# Engineering an antibody Fv against glutathione S-transferase

The target was a glutathione S-transferase from Actinomycetota.

Target sequence: MMQPIFHIATVADWEAAQRSGAYTTSTRGRTLAEEGFIHASRTEQVAPVFERYYRDAGEPLVLLVVDPDRLSAEVRVEPVGADTYPHVYGPIDPAAVVEVHPLDADGRWGQSRDQR

Starting Fv, numbered sequentially along each chain: VH: DVQLQESGPSLVKPSQTLSLTCSVTGDSIRFKLWSWIRKFPGNRLEYMGYVLWNGSANYNPSLKSRISITRDTSKNQYYLDLNSVTTEDTATYYCANLDNAYWGQGTLVTVSA VL: DIVLTQSPATLSVTPGNSVSLSCRASQSVDKFLHWYQQKSHESPRLLIKFASRRESGIPSRFSGSGSGTDFTLSINSVETEDFGMYFCQQSEQYPLTFGGGTKLEIK

Backbone model:
């Protein structure tokens, strides 16, 4: 079983993807078509990615937990600076998203809140 | 409220293995990074390493051959094993999630013959 | 490893006065530098994250500045509850590292 990968999305983009059947936003404000892939993260990379690219978004954010085994698109682990990141070479099917966690203003998730 | 609580022996003999448990309540350990940090006499803090909820770990190279950090998601716990301890391993040990600023209370472990 | 050097080691201050604590990194940590307070018999308490962002619930008299290699924690109008140890910590590179600490004590 491949390890889950993570992607920060605006609530708006995630809701649009659920309606359309394809998630196509890479890093905030950049599309799959512009980048050629969707940026994703390992667990430990989520907080720095939030701080660098999403803290000033000014709109609600979610953390998408993606099962790579459910993706039709290829996932490549590629260098970015001194680190490597998973890149999804194609749209993310919403069915590949196994959990969705709201992010707070500091990019934290998993607080003891019911999702009712 | 999220709480982290260290548990384990307060006294360990040289050459033995120091084993600690961190119990997490109020939040799940899934999808997060869980660390061990120790504070030596004299106020020096050392990051020991982390375990991810999926079992992958990363260790401070200074401890690499001696350290193991593991987890049990069904118990919502994670663990530290430090092998072949010496008196230099005497410290207060903390479990922590630094991204969320969660810290345990700390437990003093003394290594003494 | 990235070495964080804090100065001064001890800082004596009369309550009501302001102080600045220094943290210098051996190589750039960008903005991934955090400040903790630790009082006797307590766990570290996050004050400032990412060089300049106050953690929720931290009084406004605490502020942080800097980027790259040189960072400052400022405490405006020190209160008696502020005495204790202060550590910087970088998260740019694993292993994460801490500074040696500055002890803030009553003059």
């Amino acid at each position: 079983m491949m390890q889950p990968i993570f992607h920060i999305a605006t609530v708006a983009d995630w809701e649009a993807a659920q309606r359309s059947g394809a998630y196509t936003t890479s890093t905030r404000g950049r599309t799959l078509a512009e980048e050629g892939f969707i940026h994703a993260s390992r667990t430990e990379q989520v907080a720095p990615v939030f701080e660098r690219y999403y803290r000033d978004a000014g709109e609600p954010l979610v953390l998408l937990v993606v099962d790579p085994d459910r993706l039709s698109a290829e996932v490549r682990v590629e260098p970015v600076g001194a680190d490597t990141y998973p890149h999804v070479y194609g749209p993310i099917d919403p069915a590949a998203v196994v959990e969705v966690h709201p992010l707070d203003a500091d990019g934290r998730w998993g607080q003891s809140r019911d999702q009712r | 409220d999220v709480q982290l609580q260290e548990s384990g022996p307060s006294l360990v003999k040289p050459s033995q293995t120091l084993s600690l448990t961190c119990s997490v309540t109020g939040d799940s350990i899934r999808f997060k990074l869980w660390s061990w940090i120790r504070k030596f006499p004299g106020n020096r803090l050392e990051y020991m390493g982390y375990v991810l909820w999926n079992g992958s770990a990363n260790y401070n190279p200074s401890l690499k051959s001696r350290i193991s950090i593991t987890r049990d998601t069904s118990k919502n716990q994670y663990y530290l094993d430090l092998n072949s301890v010496t008196t230099e391993d005497t410290a207060t040990y903390y479990c922590a999630n630094l991204d969320n600023a969660y810290w345990g209370q700390g437990t003093l472990v003394t290594v003494s013959a | 490893d990235i070495v964080l050097t804090q100065s001064p080691a001890t800082l004596s201050v009369t309550p009501g006065n302001s102080v600045s604590l220094s943290c210098r990194a051996s190589q750039s940590v960008d903005k991934f530098l955090h400040w903790y307070q630790q009082k006797s018999h307590e766990s570290p308490r996050l004050l400032i994250k990412f060089a300049s962002r106050r953690e929720s619930g931290i009084p406004s008299r605490f502020s942080g500045s800097g980027s790259g290699t040189d960072f400052t924690l400022s405490i405006n109008s020190v209160e008696t509850e502020d005495f204790g140890m202060y550590f910087c910590q970088q998260s740019e590179q694993y292993p994460l590292t801490f500074g040696g600490g500055t002890k803030l004590e009553i003059k």

All structures and binding effects were computed rather than measured, and may be mistaken.

## Round 1

Here VH D99->E/N100->L was examined. Predicted binding was greatly diminished. The backbone of VH D99 had hydrogen-bonded to target R108, and VH N100 had rested against the same arginine. The variant could not be placed reliably, leaving its contacts unknown. The starting design remained the baseline.

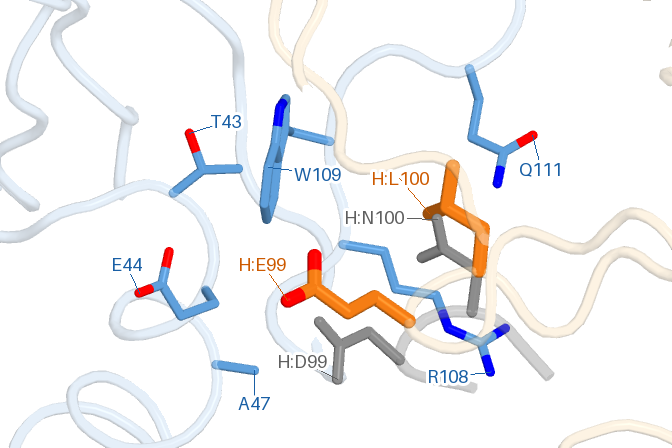
VH D99->E/N100->L near target E44, R108 and W109, with old side chains gray, new ones orange and target residues blue. Only one of the repeated predictions is pictured each time, with dashes for its possible hydrogen bonds; some don't hold up in repeat predictions, and the text doesn't count them.

## Round 2

Under VH D27->N/K32->R/N54->T/VL F50->I, modelled binding was severely impaired. VH K32 had lain against target W109 and hydrogen-bonded to its backbone, VH N54 had bonded to target Q3, and VL F50 had met target E51. No dependable complex emerged to show which change mattered, and the set was dropped.

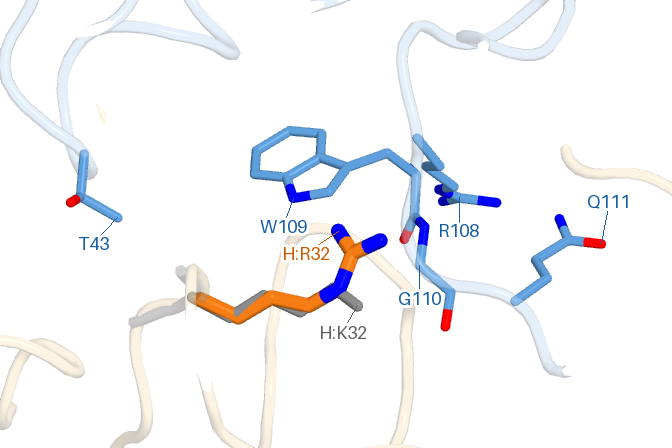
VH K32->R near target R108 and W109, with the variant laid onto the earlier pose.

## Round 3

VH S28->K/N100->Y was worth a look, because it improved predicted binding. VH N100 had contacted only target R108. Tyrosine kept that contact and reached target W109, packing against it and hydrogen-bonding to both its backbone and side chain. A broad ring with a polar tip plausibly suited this arginine and tryptophan surface. VH position 28 made no lasting contact before or after, although its contribution was not tested separately. Both substitutions entered the baseline.

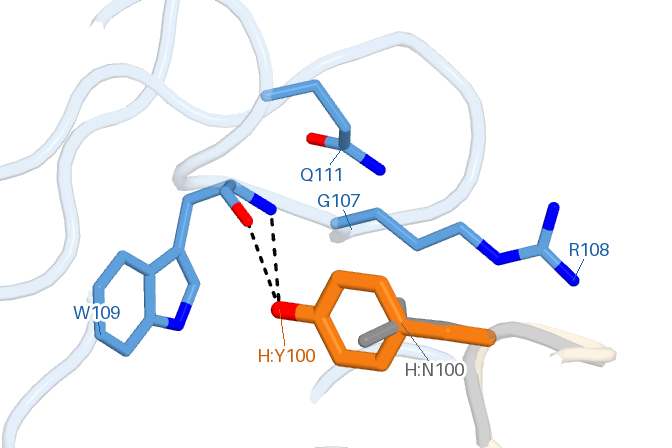
VH N100->Y beside target R108 and W109.

## Round 4

For VH G26->H/W53->M, predicted affinity declined from the baseline. VH W53 had covered target P4 and hydrogen-bonded to target T43, whereas neither new residue engaged the target steadily. Losing the indole's contacts with nothing in return probably accounted for the decline. The pair was set aside.

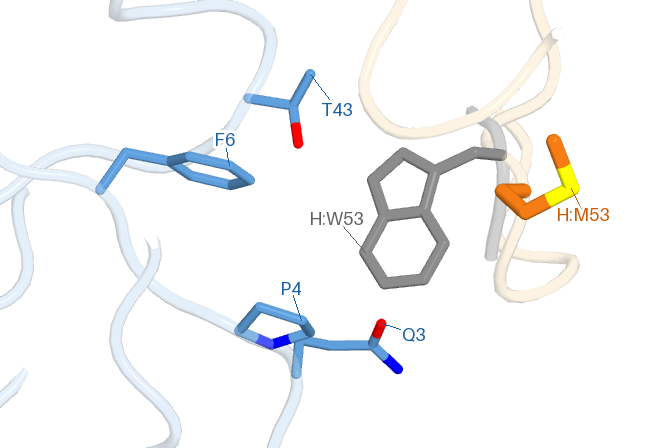
VH W53->M beside target P4, F6 and T43.

## Round 5

This round examined VH N54->D/Y100->N/VL R54->L/Y94->R. Computed binding was diminished. Restoring VH N100 gave up that position's contacts with target W109. VH D54 still touched target Q3 but no longer hydrogen-bonded to it, and VH W53 lost its bond to target T43.

VL R94 gained a salt bridge to target E44, but sat near the like-charged target R42, which may have offset the benefit. VL position 54 stayed out of contact. The baseline was kept.

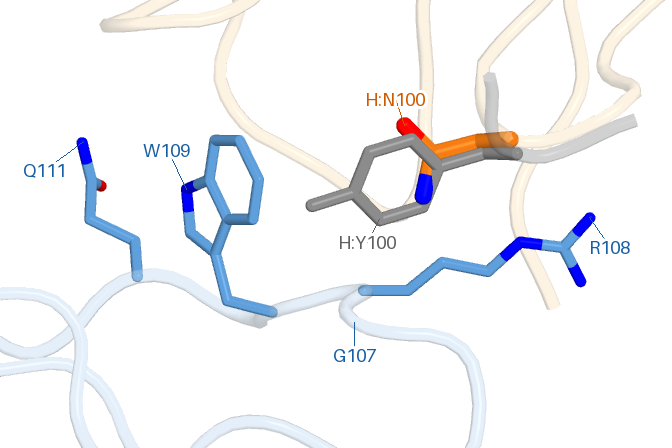
VH Y100->N beside target R108 and W109.

## Round 6

Binding under VH L52->Q/N54->L/D99->Y was predicted to be greatly impaired. VH L52 and N54 had contacted target T43 and Q3, respectively, while VH D99 had touched target A47 and bonded through its backbone to target R108. Tyrosine may have been too bulky there, but no reliable structure was available to check this. The baseline stood.

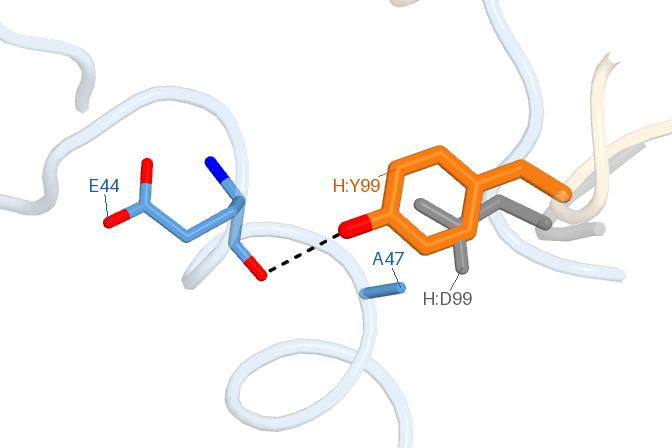
VH D99->Y near target E44 and A47.

## Round 7

VH L52->N/Y100->W/VL K49->N merited attention because it impaired modelled binding. VH W100 preserved the packing against target R108 and W109 and the bond to the latter's backbone, but lost the bond to its side chain. This suggested a role for the tyrosine hydroxyl.

Neutral VL N49 forfeited a salt bridge to target D106. VH N52 gained a hydrogen bond to target T43 as VH W53 lost its own, and VH K32 lost its bond to target W109. Nothing was carried forward.

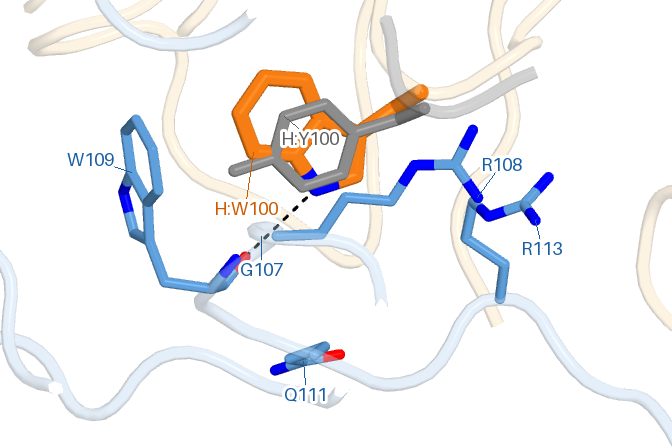
VH Y100->W beside target R108, W109 and Q111.

## Round 8

For VH F31->M/L52->S/Y100->F/VL F32->W, computed affinity fell far below the baseline. VH F31 had occupied a largely hydrophobic patch formed by target P4, F6, V65, E99 and W109. Methionine removed the ring from that position, while VH F100 lacked the tyrosine hydroxyl. Either could have mattered, as could the other changes, but the variant had no trustworthy placement and was dropped.

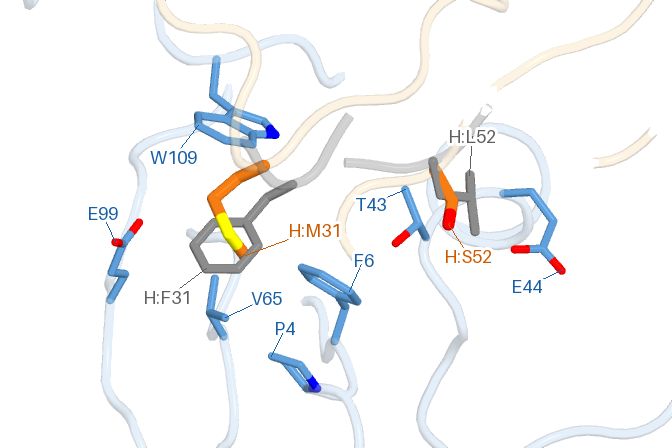
VH F31->M/L52->S near target F6, T43 and V65, with the variant laid onto the earlier pose.

## Round 9

Here VH D27->N/L33->G/Y100->R/Y102->F was examined. Expected binding was diminished. VH R100 still bonded to the backbone of target W109 but no longer packed against that residue, and VH G33 had no side chain to meet target E44.

The Fv shifted, separating VH W53 from target P4 and breaking CDR-H2 hydrogen bonds to target Q3 and T43. New contacts from VH N27 to target S112, and from VH Y50 to target T43 and E44, apparently did not compensate. The baseline was unchanged.

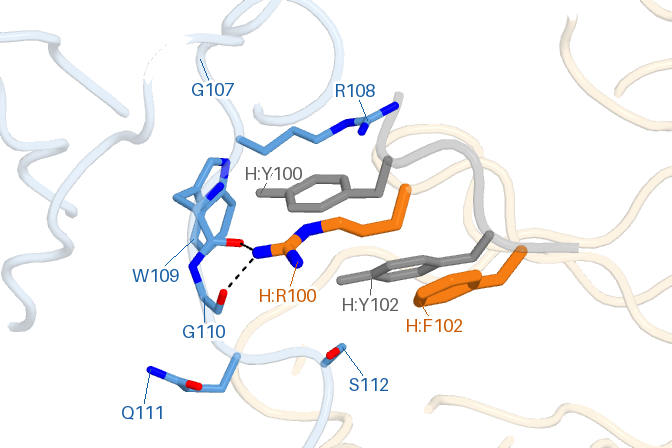
VH Y100->R/Y102->F near target R108, W109 and Q111.

## Round 10

Under VH L33->F/Y50->F/VL F32->Y, predicted binding was severely impaired. VH L33 had rested against target E44, which VH Y50 only grazed, and VL F32 had lain across target P48, E51 and R52. Added bulk may have crowded these helical residues, though the complex was too uncertain to tell. The set was discarded.

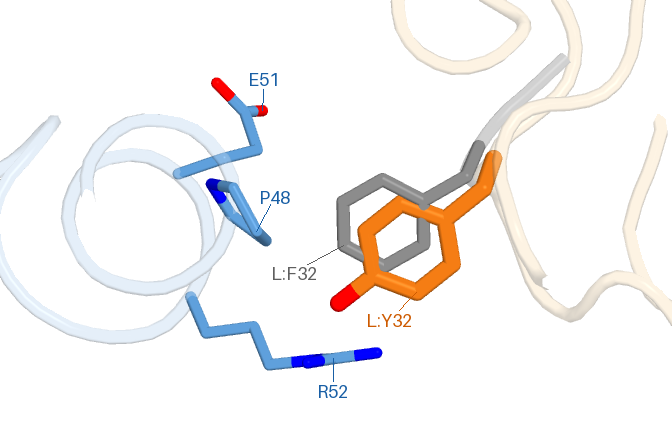
VL F32->Y near target P48, E51 and R52, with the variant laid onto the earlier pose.

## Round 11

VH A101->T/VL F32->V/E55->F deserved a look, because it sharply weakened computed binding. VL E55 had formed a salt bridge with target R108, which phenylalanine could not supply. Valine shortened the side chain facing target P48, and threonine enlarged one that had skimmed target R108. Without a credible complex, the cause remained open. The baseline stood.

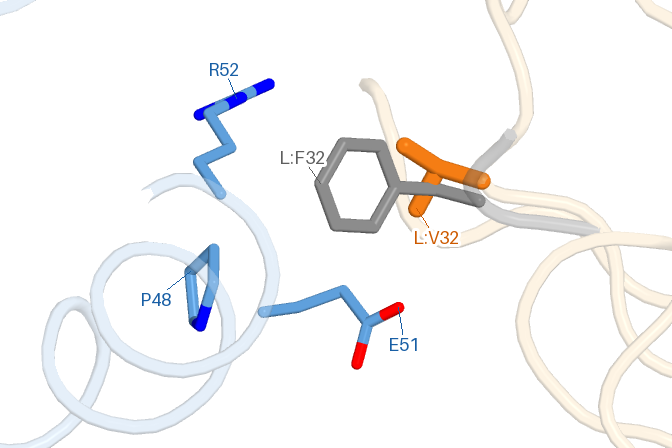
VL F32->V near target P48, E51 and R52, with the variant laid onto the earlier pose.

## Round 12

For VH L33->Q/N54->D/VL F32->D/Y94->L, predicted affinity improved over the baseline. The new side chains did not explain why: VH Q33 only brushed target T43 and E44, VH D54 kept the hydrogen bond to target Q3, and neither VL residue held a steady contact.

Elsewhere, the backbone of VH F31 gained a bond to target T43 as VH L52 and W53 loosened their hold on it. VH D99 settled against target E44, and its backbone bond to target R108 passed to VH Y100. The gain may have come from this rearrangement. All four substitutions joined the baseline.

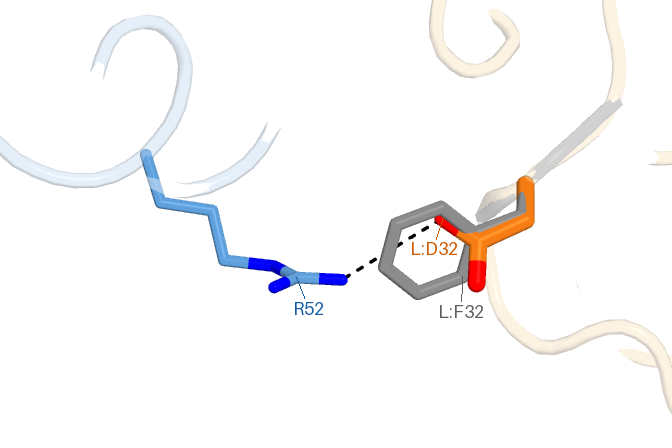
VL F32->D near target R52, with the old binder laid onto the new pose.

## Round 13

This round examined VH G26->H/Q33->L/W53->M. Modelled binding was greatly diminished. VH G26 had shared a backbone hydrogen bond with target S112, and VH W53 had covered target P4. Leucine removed a polar group near target T43 and E44, but the variant's position was too uncertain to assign a cause. It was not retained.

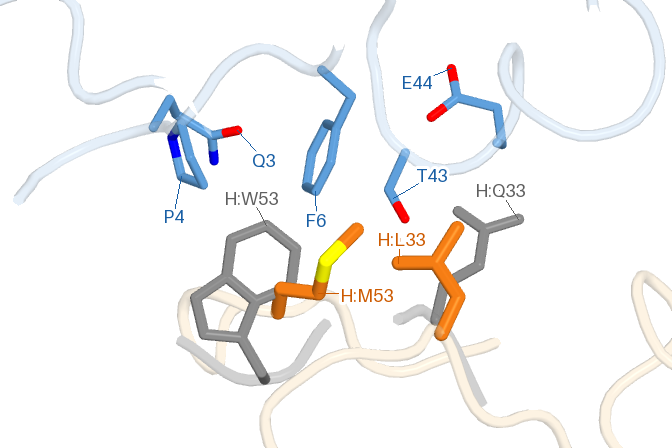
VH Q33->L/W53->M near target P4, T43 and E44, with the variant laid onto the earlier pose.

## Round 14

Binding under VH G26->H/Y102->M was predicted to be impaired. VH H26 kept the backbone bond to target S112 and added one to target Q115, while VH F31 gained contact with target W109. However, VH M102 only grazed target R108, against which the tyrosine had packed. That loss may have outweighed the gains, and the baseline was kept.

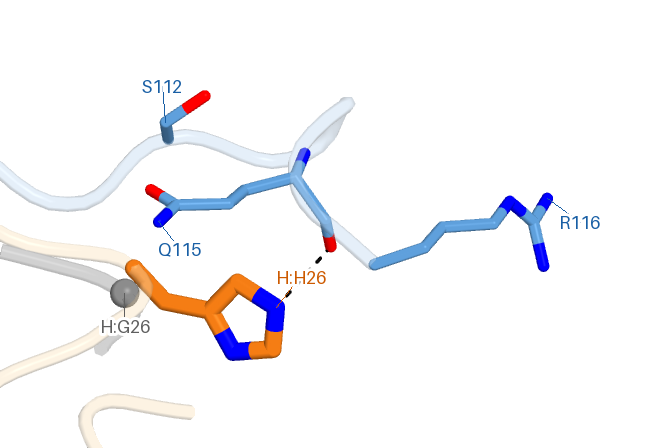
VH G26->H beside target S112, Q115 and R116.

## Round 15

VH G26->H/L52->Q/W53->M was worth examining, because it improved computed binding. VH H26 retained the backbone bond to target S112, packed against target S112 and D114, and hydrogen-bonded to the latter's backbone. Flexible VH M53 spread across target Q3, P4, F6 and T43. VH F31, Q33 and D54 also gained packing, although VH R30 lost its salt bridge to target E99.

The same histidine and methionine had fared poorly in rounds 4 and 13, both with leucine at VH positions 33 and 52. Their value therefore seemed to depend on their neighbours, even though VH Q52 made no steady target contact. All three substitutions entered the baseline.

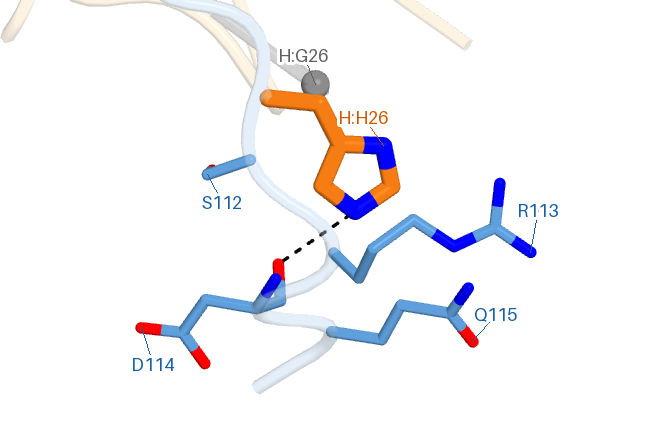
VH G26->H beside target S112 and D114.

## Round 16

For VH H26->Y/F31->Y/D54->I/VL F50->L, expected affinity dropped far below the baseline. The Fv adopted a different orientation. VH Y31 left the patch around target F6 for target V11 and E15, perhaps because its hydroxyl was hard to bury. VH I54 moved from target Q3 to target V98, E99 and V100. VH Y26 lost the target's C-terminal tail, and VL L50 left target P48 and E51. The set was rejected.

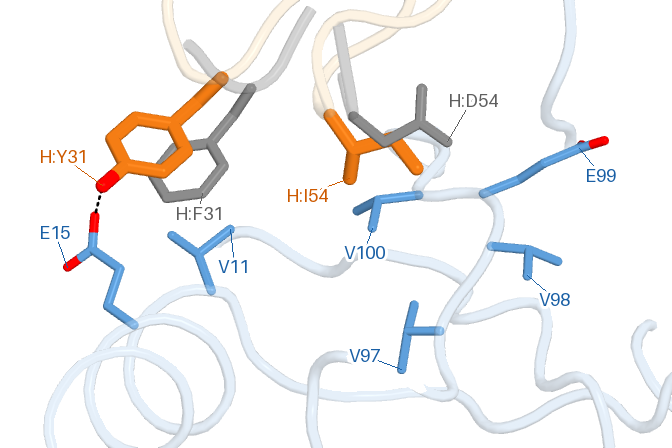
VH F31->Y/D54->I near target V11, E15 and V98, with the old binder laid onto the new pose.

## Round 17

Here VH H26->G/M53->F was examined. Predicted binding was diminished. Glycine kept only the backbone bond to target S112. VH F53 still met target Q3 and P4 but exchanged target F6 and T43 for M1 and M2, probably a more mobile surface. VH F31 and Y102 also lost packing against target W109 and R108, respectively, which a new bond from VH Q33 to target E44 apparently did not offset. The baseline stood.

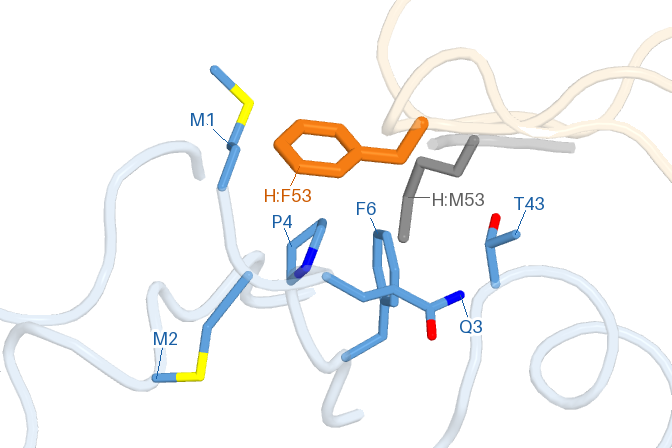
VH M53->F beside target M1, M2, Q3 and P4.

## Round 18

Under VH Q33->Y/VL K49->R/F50->Y/S56->D, modelled binding was severely impaired. VH Q33 had fitted against target T43 and E44, VL K49 had formed a salt bridge with target E51, and VL F50 had covered target P48 and E51. Larger side chains may have crowded these sites, and VL D56 may have repelled target D106, but no reliable complex supported either inference. Nothing was carried forward.

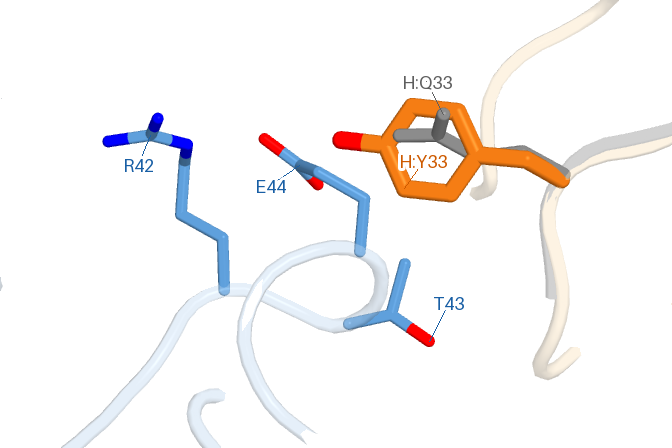
VH Q33->Y near target R42, T43 and E44, with the variant laid onto the earlier pose.

## The final design and the target's preferences

The best design came from round 15 and carried VH G26->H/S28->K/L33->Q/L52->Q/W53->M/N54->D/N100->Y/VL F32->D/Y94->L. It was predicted to bind far better than the start, with a confidently modelled interface.

Final Fv: VH: DVQLQESGPSLVKPSQTLSLTCSVTHDKIRFKQWSWIRKFPGNRLEYMGYVQMDGSANYNPSLKSRISITRDTSKNQYYLDLNSVTTEDTATYYCANLDYAYWGQGTLVTVSA VL: DIVLTQSPATLSVTPGNSVSLSCRASQSVDKDLHWYQQKSHESPRLLIKFASRRESGIPSRFSGSGSGTDFTLSINSVETEDFGMYFCQQSEQLPLTFGGGTKLEIK

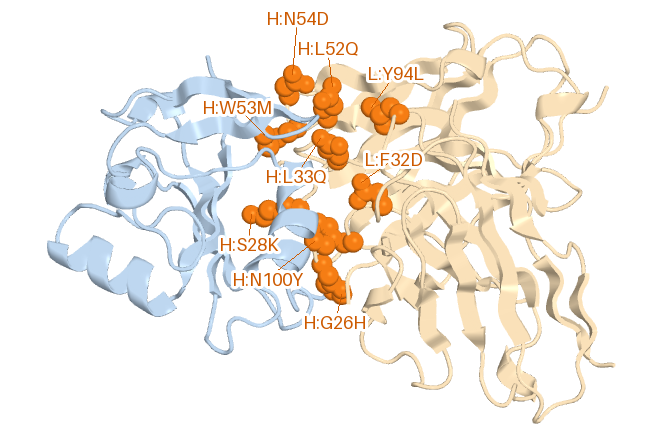
The final complex, with the target pale blue, the binder pale orange and side chains that differ from the start as orange spheres.

The predictions favored an interface carried mainly by VH. Target R108 and W109 were best served by tyrosine at VH 100, combining packing with hydrogen bonding, supported by VH K32 and Y102. The patch around target P4 and F6 suited nonpolar VH F31 and flexible VH M53, while VH H26 offered a polar ring to target S112 and D114. The histidine and methionine were favored only alongside glutamines at VH 33 and 52.

On VL, the models favored positive K49 and R53 facing target E51, negative VL E55 facing target R108, and aromatic VL F50 against target P48.

The predictions argued against replacing VH Y100, F31 or D99, placing aromatic rings at VH 33, or removing the charges at VL 49 and 55. Each of those changes was tested alongside others, so these cautions applied most firmly to the combinations tried.